A nanobody against an LmbE family protein from Paraburkholderia

Target, the LmbE family protein: MESNQRLLVISPHLDDAVLSCGLLLAAHPGTVVCTVFTAPPAENITTDWDRAAGFADAFEAMRTRQAEDREALGLLSALPVHLLFRDAQYHASPGADELMTALSQIVAHAKPTRVLMPLGLFHSDHVMVANACLALMRRQPATRFIAYEDVPYRRMSGVVQERLCDLAKRGYAADAPHALDVPGTTQHERMKRAALDAYRSQLRAFGPEGQASLFSPERYWQLGRDESSRHPQSA

Starting binder, a nanobody of 115 residues: QLQLVESGGGLVQAGGSMRLSCAASRNIGGYVMGWHRQAPGKQRELVAKILDGMTKYADSVKGRFTISRDNTKNTVYLQMNSLKVEDTAVYYCAADHLLSSKEYWGQGTQVTVSS

Computed backbone of the complex, before any changes:
Amino acid sequence: MESNQRLLVISPHLDDAVLSCGLLLAAHPGTVVCTVFTAPPAENITTDWDRAAGFADAFEAMRTRQAEDREALGLLSALPVHLLFRDAQYHASPGADELMTALSQIVAHAKPTRVLMPLGLFHSDHVMVANACLALMRRQPATRFIAYEDVPYRRMSGVVQERLCDLAKRGYAADAPHALDVPGTTQHERMKRAALDAYRSQLRAFGPEGQASLFSPERYWQLGRDESSRHPQSA
Amino acid sequence: QLQLVESGGGLVQAGGSMRLSCAASRNIGGYVMGWHRQAPGKQRELVAKILDGMTKYADSVKGRFTISRDNTKNTVYLQMNSLKVEDTAVYYCAADHLLSSKEYWGQGTQVTVSS
């Protein structure tokens, strides 16, 4: 029996949704993938990441990465939305409220029953997007929010545990990983592989060592409010 | 195999400045680069990390130390200003690969801050 769930996946960068959720996306054609940091900087500059990805400058980088993202998501029958905020390497990060407002507009349009958001591991852009989604969750009580473990960083020592502790301090509960953490078929695995291969520039930046680790198991956490932690401590 | 070689350590008076360098044997794209330190009888602790345009610092060095990288030279720097005696330690360059999280460490360079 097919699910009638409408999914919205929030992706910090042009690759994160497929890295972390590619099997889920393959299993749910028509999913909207909203990527936050897709804009070039105002001035054309060269950054370390863009150079490692094989680009001469940021304008070439962002144009190409946007095209790679459209190709990858097309292979998964997913629908890309690019919000045109600038990522941390371009030194013009948005404010938290500005980001939450933009995401609220996407939710109002897509009307999802479930929002897939980054858990917010390590990288300031991932943390910023995750925190904006948490603020949005407070204003969307009928919508289920599910965090995916950010694949580039989840294996770093202590990073997942530190983030879960931070969420608990902020009054959010995260249920342990479960079977919804995506039992892809062999066909879904092939589809995710093909989509990952479309991010040629990002594969180049990760290098052979990173490419060997691209196909990590997908892991998800069900988020909710922890009522017991919102109030002053009991003495 | 990624090899990291630190340099620039030595003796410096409190209040002084010093810059450490870490030369990598190949391209450091795709790595979170960082500096850690270990004082005598203490556990190794993070000093600073850098990935692309993002930096993170230990509270004890924030405002005094600056990490930077030059990918064209495969080199990471730690600029240390307003040095204190408690900054005395062996400083290690580290690389942590994205996705795989395999860690690489240098041999360390001694920094000694005298009063």
């Amino acid at each position: 029996m097919e699910s009638n769930q409408r999914l919205l996946v929030i992706s910090p960068h042009l690759d994160d949704a497929v890295l972390s959720c590619g099997l889920l996306l393959a299993a749910h054609p028509g999913t909207v993938v909203c990527t936050v940091f897709t804009a070039p900087p105002a001035e054309n500059i060269t950054t370390d990441w863009d150079r490692a990805a094989g680009f001469a400058d940021a304008f070439e980088a962002m144009r190409t990465r946007q095209a790679e993202d459209r190709e990858a998501l097309g292979l998964l029958s997913a629908l890309p939305v690019h919000l045109l905020f600038r990522d941390a390497q371009y030194h013009a990060s948005p404010g938290a409220d500005e980001l939450m407002t933009a995401l609220s507009q996407i939710v109002a349009h897509a009307k999802p029953t479930r929002v897939l958001m980054p858990l917010g591991l390590f990288h300031s852009d991932h943390v910023m997007v995750a925190n904006a989604c948490l603020a949005l969750m407070r204003r969307q009580p009928a919508t289920r929010f599910i965090a995916y473990e950010d694949v580039p960083y989840r294996r770093m020592s202590g990073v997942v545990q530190e983030r879960l502790c931070d969420l608990a301090k902020r009054g959010y509960a995260a249920d342990a990983p479960h079977a919804l953490d995506v039992p892809g078929t062999t066909q879904h695995e092939r589809m995710k592989r093909a989509a990952l291969d479309a991010y040629r520039s990002q594969l180049r930046a990760f290098g052979p060592e990173g490419q060997a680790s691209l196909f990590s198991p997908e892991r998800y956490w069900q988020l909710g409010r922890d009522e017991s932690s919102r109030h002053p401590q009991s003495a | 195999q990624l090899q990291l070689v630190e340099s620039g350590g030595g003796l410096v008076q409190a209040g002084g400045s010093m810059r450490l360098s870490c030369a990598a044997s190949r391209n450091i794209g795709g790595y979170v680069m960082g500096w850690h330190r270990q004082a005598p009888g203490k556990q190794r602790e993070l000093v600073a990390k850098i990935l692309d345009g993002m930096t993170k610092y230990a509270d004890s060095v924030k405002g005094r130390f600056t990490i930077s990288r030059d990918n064209t030279k495969n080199t990471v720097y730690l600029q240390m200003n307003s040095l204190k005696v408690e900054d005395t330690a062996v400083y290690y360059c580290a690389a942590d690969h994205l996705l795989s999280s395999k860690e690489y460490w240098g041999q360390g360079t001694q920094v000694t801050v005298s009063s």

The target site combines aromatic side chains (W49, F122, Y153, F206) with charged ones (D48, R155, E209). In the starting binder, CDR2 gathers around target F122, while CDR3 lays L98 and L99 against target F206 and the loop from V151 to Y153. Binder Y31, S100 and Y104 hydrogen-bond to target E209. Numbering is sequential along each chain and follows no antibody scheme.

Every structure and outcome here comes from a prediction model's assessment of the interface, with nothing measured in a laboratory. Each trial mutates the best design so far, called the parent.

1. The binder takes D to V at position 52 in CDR2 and L to M at position 99 in CDR3, and underperforms the parent in silico. In the parent, D52 rests against target W49, and L99 touches target V151, P152, F206 and G210. The variant cannot be placed reliably, so contacts offer no explanation, and neither mutation can be blamed alone.

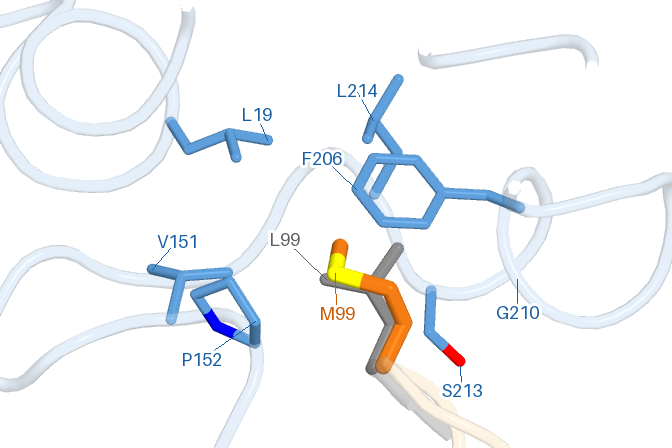
L to M at position 99, with the old side chain gray, the new one orange, and target residues including P152, F206 and G210 blue. The close-ups each come from a single predicted structure, whose polar contacts are dashed; the description keeps to bonds found in a majority of the models.

2. D to E at position 52, made alone, underperforms by a wide margin. Again the model finds no dependable binding arrangement. Since the charge is conserved, the extra length may be hard to accommodate beside target W49.

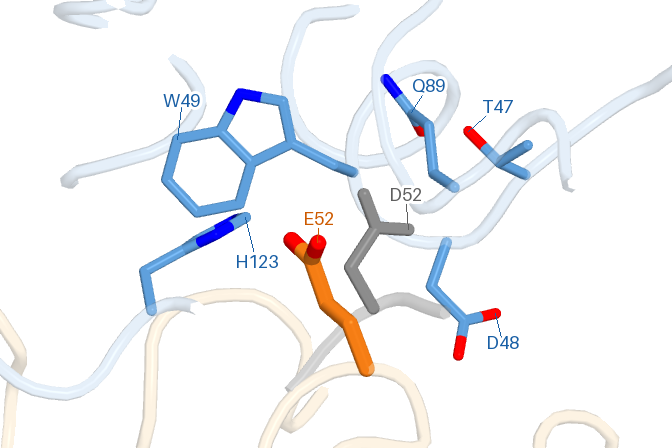
D to E at position 52, with target D48, W49 and H123.

3. M to S at position 54 in CDR2 and D to F at position 96 in CDR3 together outperform the parent. S54 stays against target F122 and H123 and adds hydrogen bonds to target S124, including its backbone. Where D96 only grazes target M156, F96 lies against both R155 and M156. Binder R26 also gains a salt bridge to target E209. Either mutation could account for the gain, and both are carried forward.

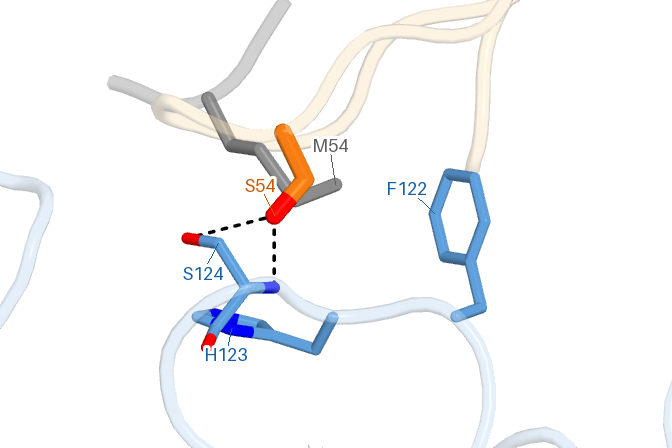
M to S at position 54, with target F122, H123 and S124.

4. With L to I at position 98 in CDR3, the design is about level with the parent. Isoleucine keeps target P152, Y153 and F206 but loses W49, which suggests that this particular contact is dispensable. The parent keeps leucine.

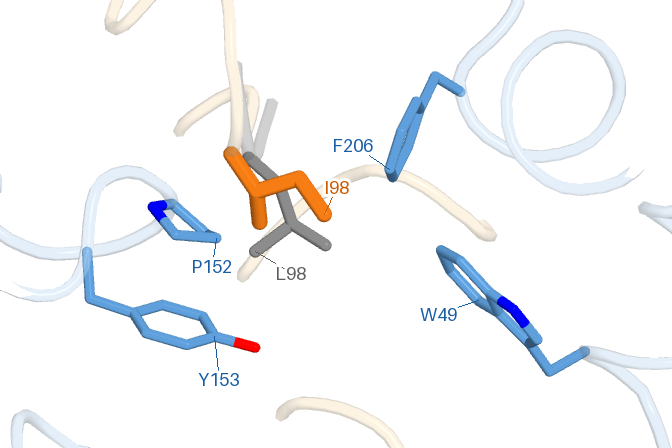
L to I at position 98, with target W49, P152, Y153 and F206.

5. G to P at position 30 in CDR1 outperforms in silico and is retained. Glycine merely brushes target W49 and A205, whereas the proline ring meets target F206, and binder N71 gains a hydrogen bond to target D48. Proline may help by adding nonpolar surface, by stiffening the loop, or both.

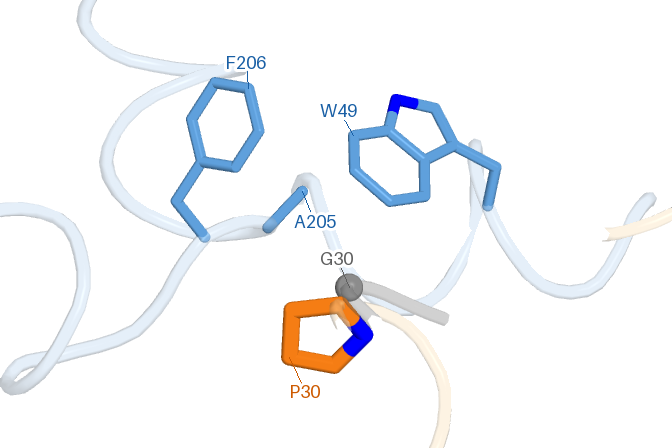
G to P at position 30, with target W49, A205 and F206.

6. Mutating H to F at position 97 in CDR3 gives a design that greatly underperforms. Histidine hydrogen-bonds to the backbone of target F206 while leaning on E209. Phenylalanine touches target E209 and G210 but has no polar group for that bond. The disturbance seems to spread, as binder P30 leaves target F206 and binder Y31 loses its bond to E209.

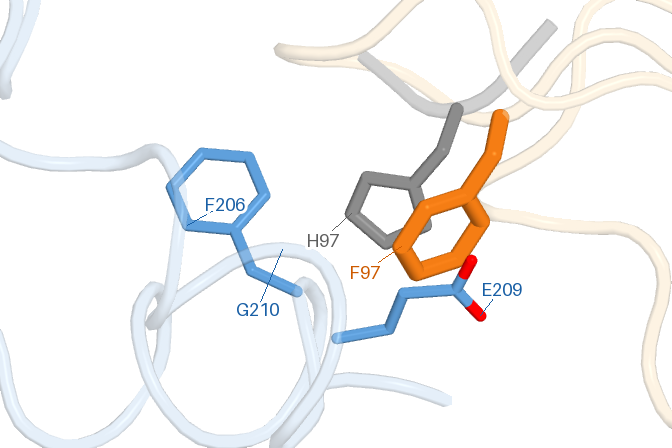
H to F at position 97, with target F206, E209 and G210.

7. L to W at position 98 is paired with K to T at position 102, both in CDR3, and the variant underperforms heavily. W98 reaches the same target residues as leucine, and T102 turns a marginal contact with target E209 into a hydrogen bond. Binder P30, however, loses target F206. Crowding by tryptophan is plausible, though the trial does not separate the mutations.

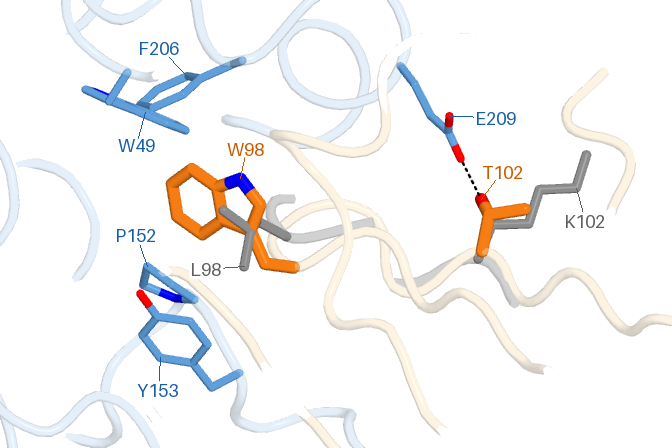
L to W at position 98 and K to T at position 102, with target W49, Y153, F206 and E209.

8. K to S at position 56 in CDR2 underperforms the parent. In this parent the lysine forms a salt bridge with target E162, while serine only skims target F122. A short, neutral side chain lacks both the reach and the charge for that pairing, which probably explains the loss.

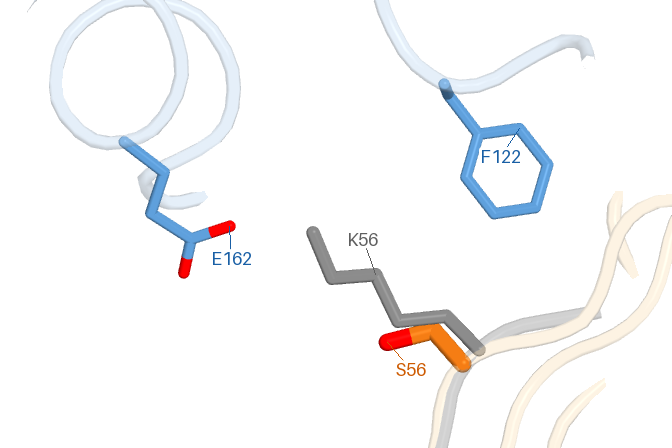
K to S at position 56, with target F122 and E162.

9. The variant with H to N at position 97 underperforms sharply in silico. Asparagine hydrogen-bonds to target E209 instead of the F206 backbone. Binder S100 loses its bond to E209, although binder K102 gains a salt bridge there. Together with trial 6, this suggests that neither a ring nor polarity alone can replace histidine.

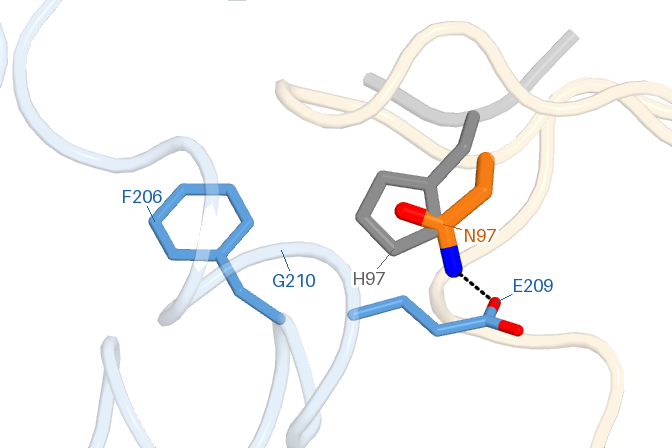
H to N at position 97, with target F206, E209 and G210.

10. L to I at position 98, now in a parent containing P30, makes no appreciable difference. As before, the contact with target W49 goes and the others remain. The mutation is not kept.

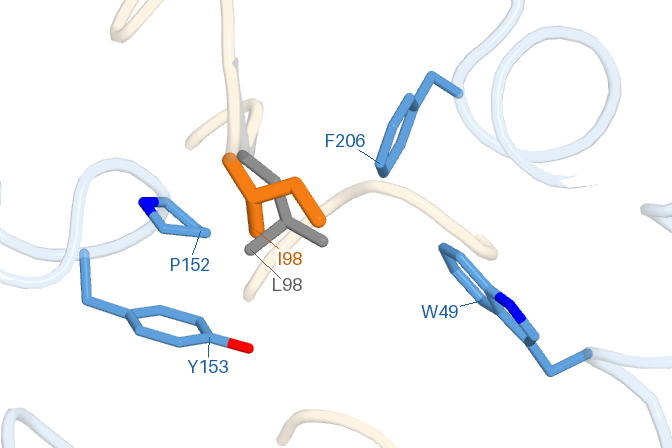
L to I at position 98, with target W49, P152, Y153 and F206.

11. Y to H at position 31 in CDR1 roughly matches the parent. The shorter histidine gives up the hydrogen bond to target E209 and finds no lasting partner, and binder N71 loses its bond to target D48. Neither bond appears essential, but tyrosine stays.

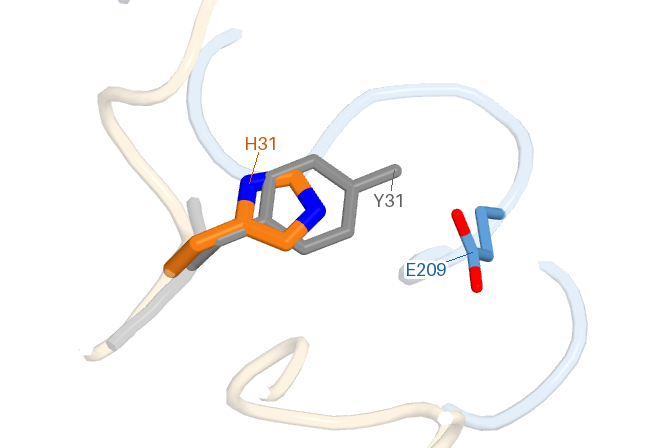
Y to H at position 31, with target E209.

12. With G to I at position 29 in CDR1, the design outperforms the parent and replaces it. Glycine scarcely reaches target W49, whereas isoleucine settles against the helical residues D48, W49 and A52. The likely benefit is that a branched nonpolar side chain covers surface that glycine leaves open.

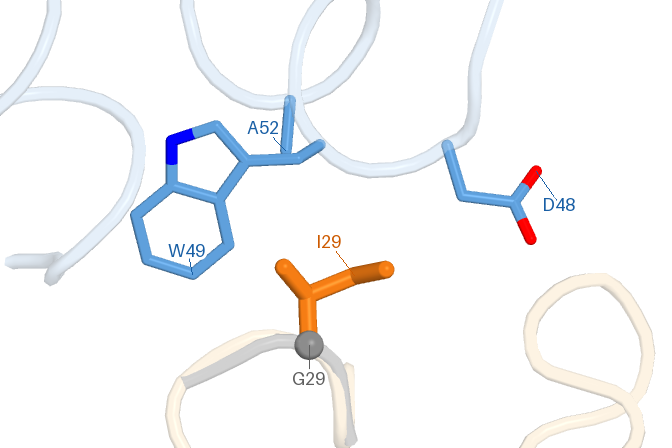
G to I at position 29, with target D48, W49 and A52.

13. F to D at position 96 and S to G at position 101, both in CDR3, jointly underperform. D96 keeps target M156 but loses R155, and G101 retains only a trace of serine's contact with that arginine. The contacts of binder L98, L99 and S100 also shift. Uncovering R155 may be the cost, and both mutations share in that change.

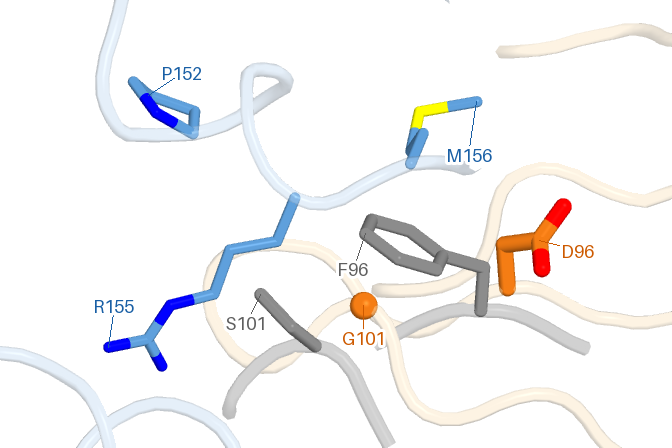
F to D at position 96 and S to G at position 101, with target P152, R155 and M156.

14. The combination of L to V at position 98 and S to N at position 100 in CDR3 underperforms in silico. Valine loses target W49 and P152 but gains a backbone hydrogen bond with Y153. N100 bonds to target E209 and S213, without serine's close fit against E209. The added bonds apparently fail to repay the lost packing, though each mutation's share is unknown.

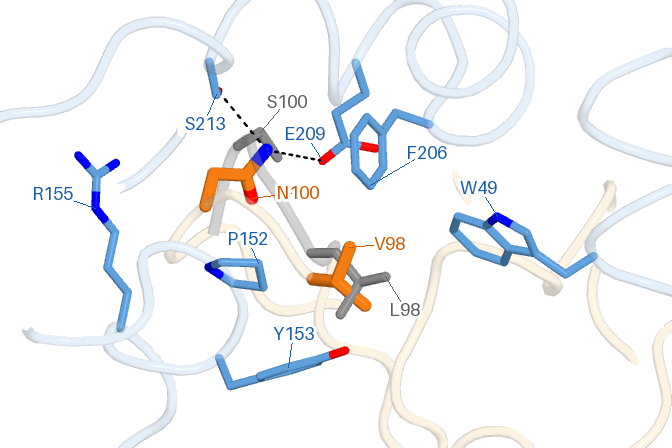
L to V at position 98 and S to N at position 100, with target P152, Y153, E209 and S213.

15. F to T at position 96, on its own, underperforms by a large margin. The ring spans target R155 and M156, while threonine hardly reaches M156. This isolates position 96 and suggests that a broad side chain is valuable against the long arginine and methionine.

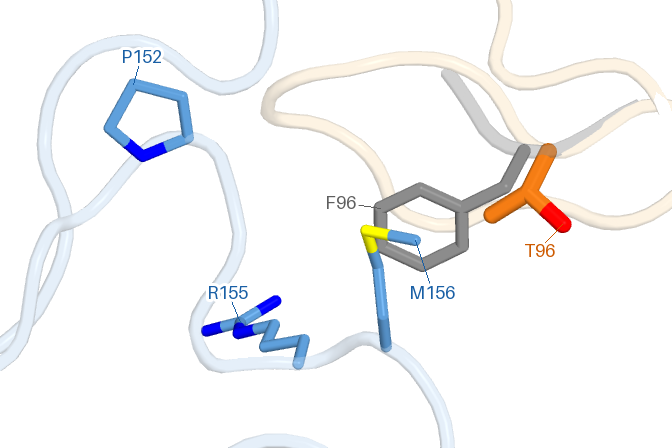
F to T at position 96, with target P152, R155 and M156.

16. K to V at position 49 in CDR2 comes with S to K at position 100, and the design underperforms severely. V49 keeps target F122 but no longer reaches M156. K100 replaces serine's hydrogen bond to target E209 with a salt bridge. The lost M156 contact or the bulk of K100 could be responsible, and the new charge pair does not rescue the design.

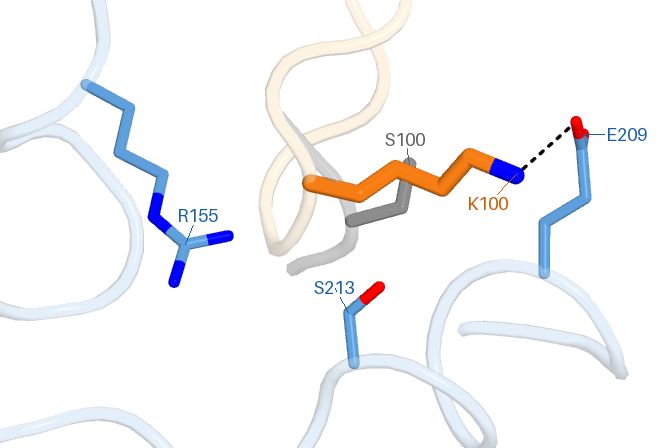
S to K at position 100, with target R155, E209 and S213.

The best design of the series is that of trial 12, which carries I29, P30, S54 and F96. It far outperforms the starting binder in silico, and its interface is predicted with confidence.

Its sequence is: QLQLVESGGGLVQAGGSMRLSCAASRNIIPYVMGWHRQAPGKQRELVAKILDGSTKYADSVKGRFTISRDNTKNTVYLQMNSLKVEDTAVYYCAAFHLLSSKEYWGQGTQVTVSS

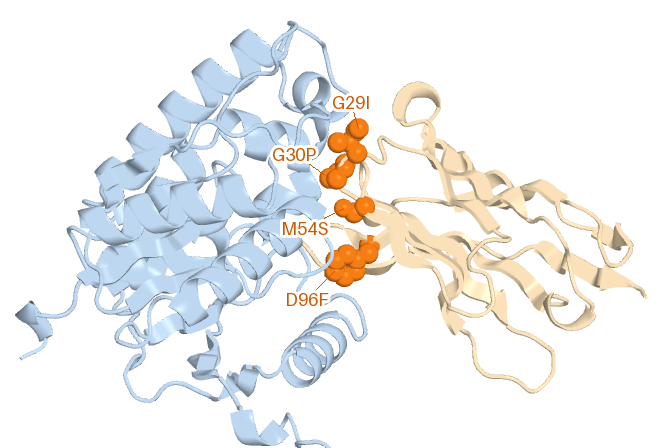
The whole final complex, with the target pale blue, the binder pale orange, and side chains that differ from the start as orange spheres.

The predictions favor a binder that covers the target's nonpolar surfaces with side chains of suitable size. In CDR1, that means isoleucine at 29 against the helix bearing target W49, and proline at 30 against target F206. In CDR3, it means phenylalanine at 96 across target R155 and M156, and leucine or isoleucine at 98 among target P152, Y153 and F206.

Among polar residues, they favor histidine at 97 for its bond to the backbone of target F206, lysine at 56 opposite target E162, and aspartate at 52, although the contacts leave its role unexplained. Serine at 54, bonded to target S124, belongs to the best design, as do binder K49, L99, S100 and S101, but each is tested only in a paired mutation.

The changes to avoid are shrinking binder positions 56 or 96, lengthening 52, and exchanging H97 for a residue that is only aromatic or only polar. Tryptophan and valine at 98 are also suspect. An added hydrogen bond or salt bridge around target E209 is no assurance of better predicted binding, since several variants gain one and still underperform.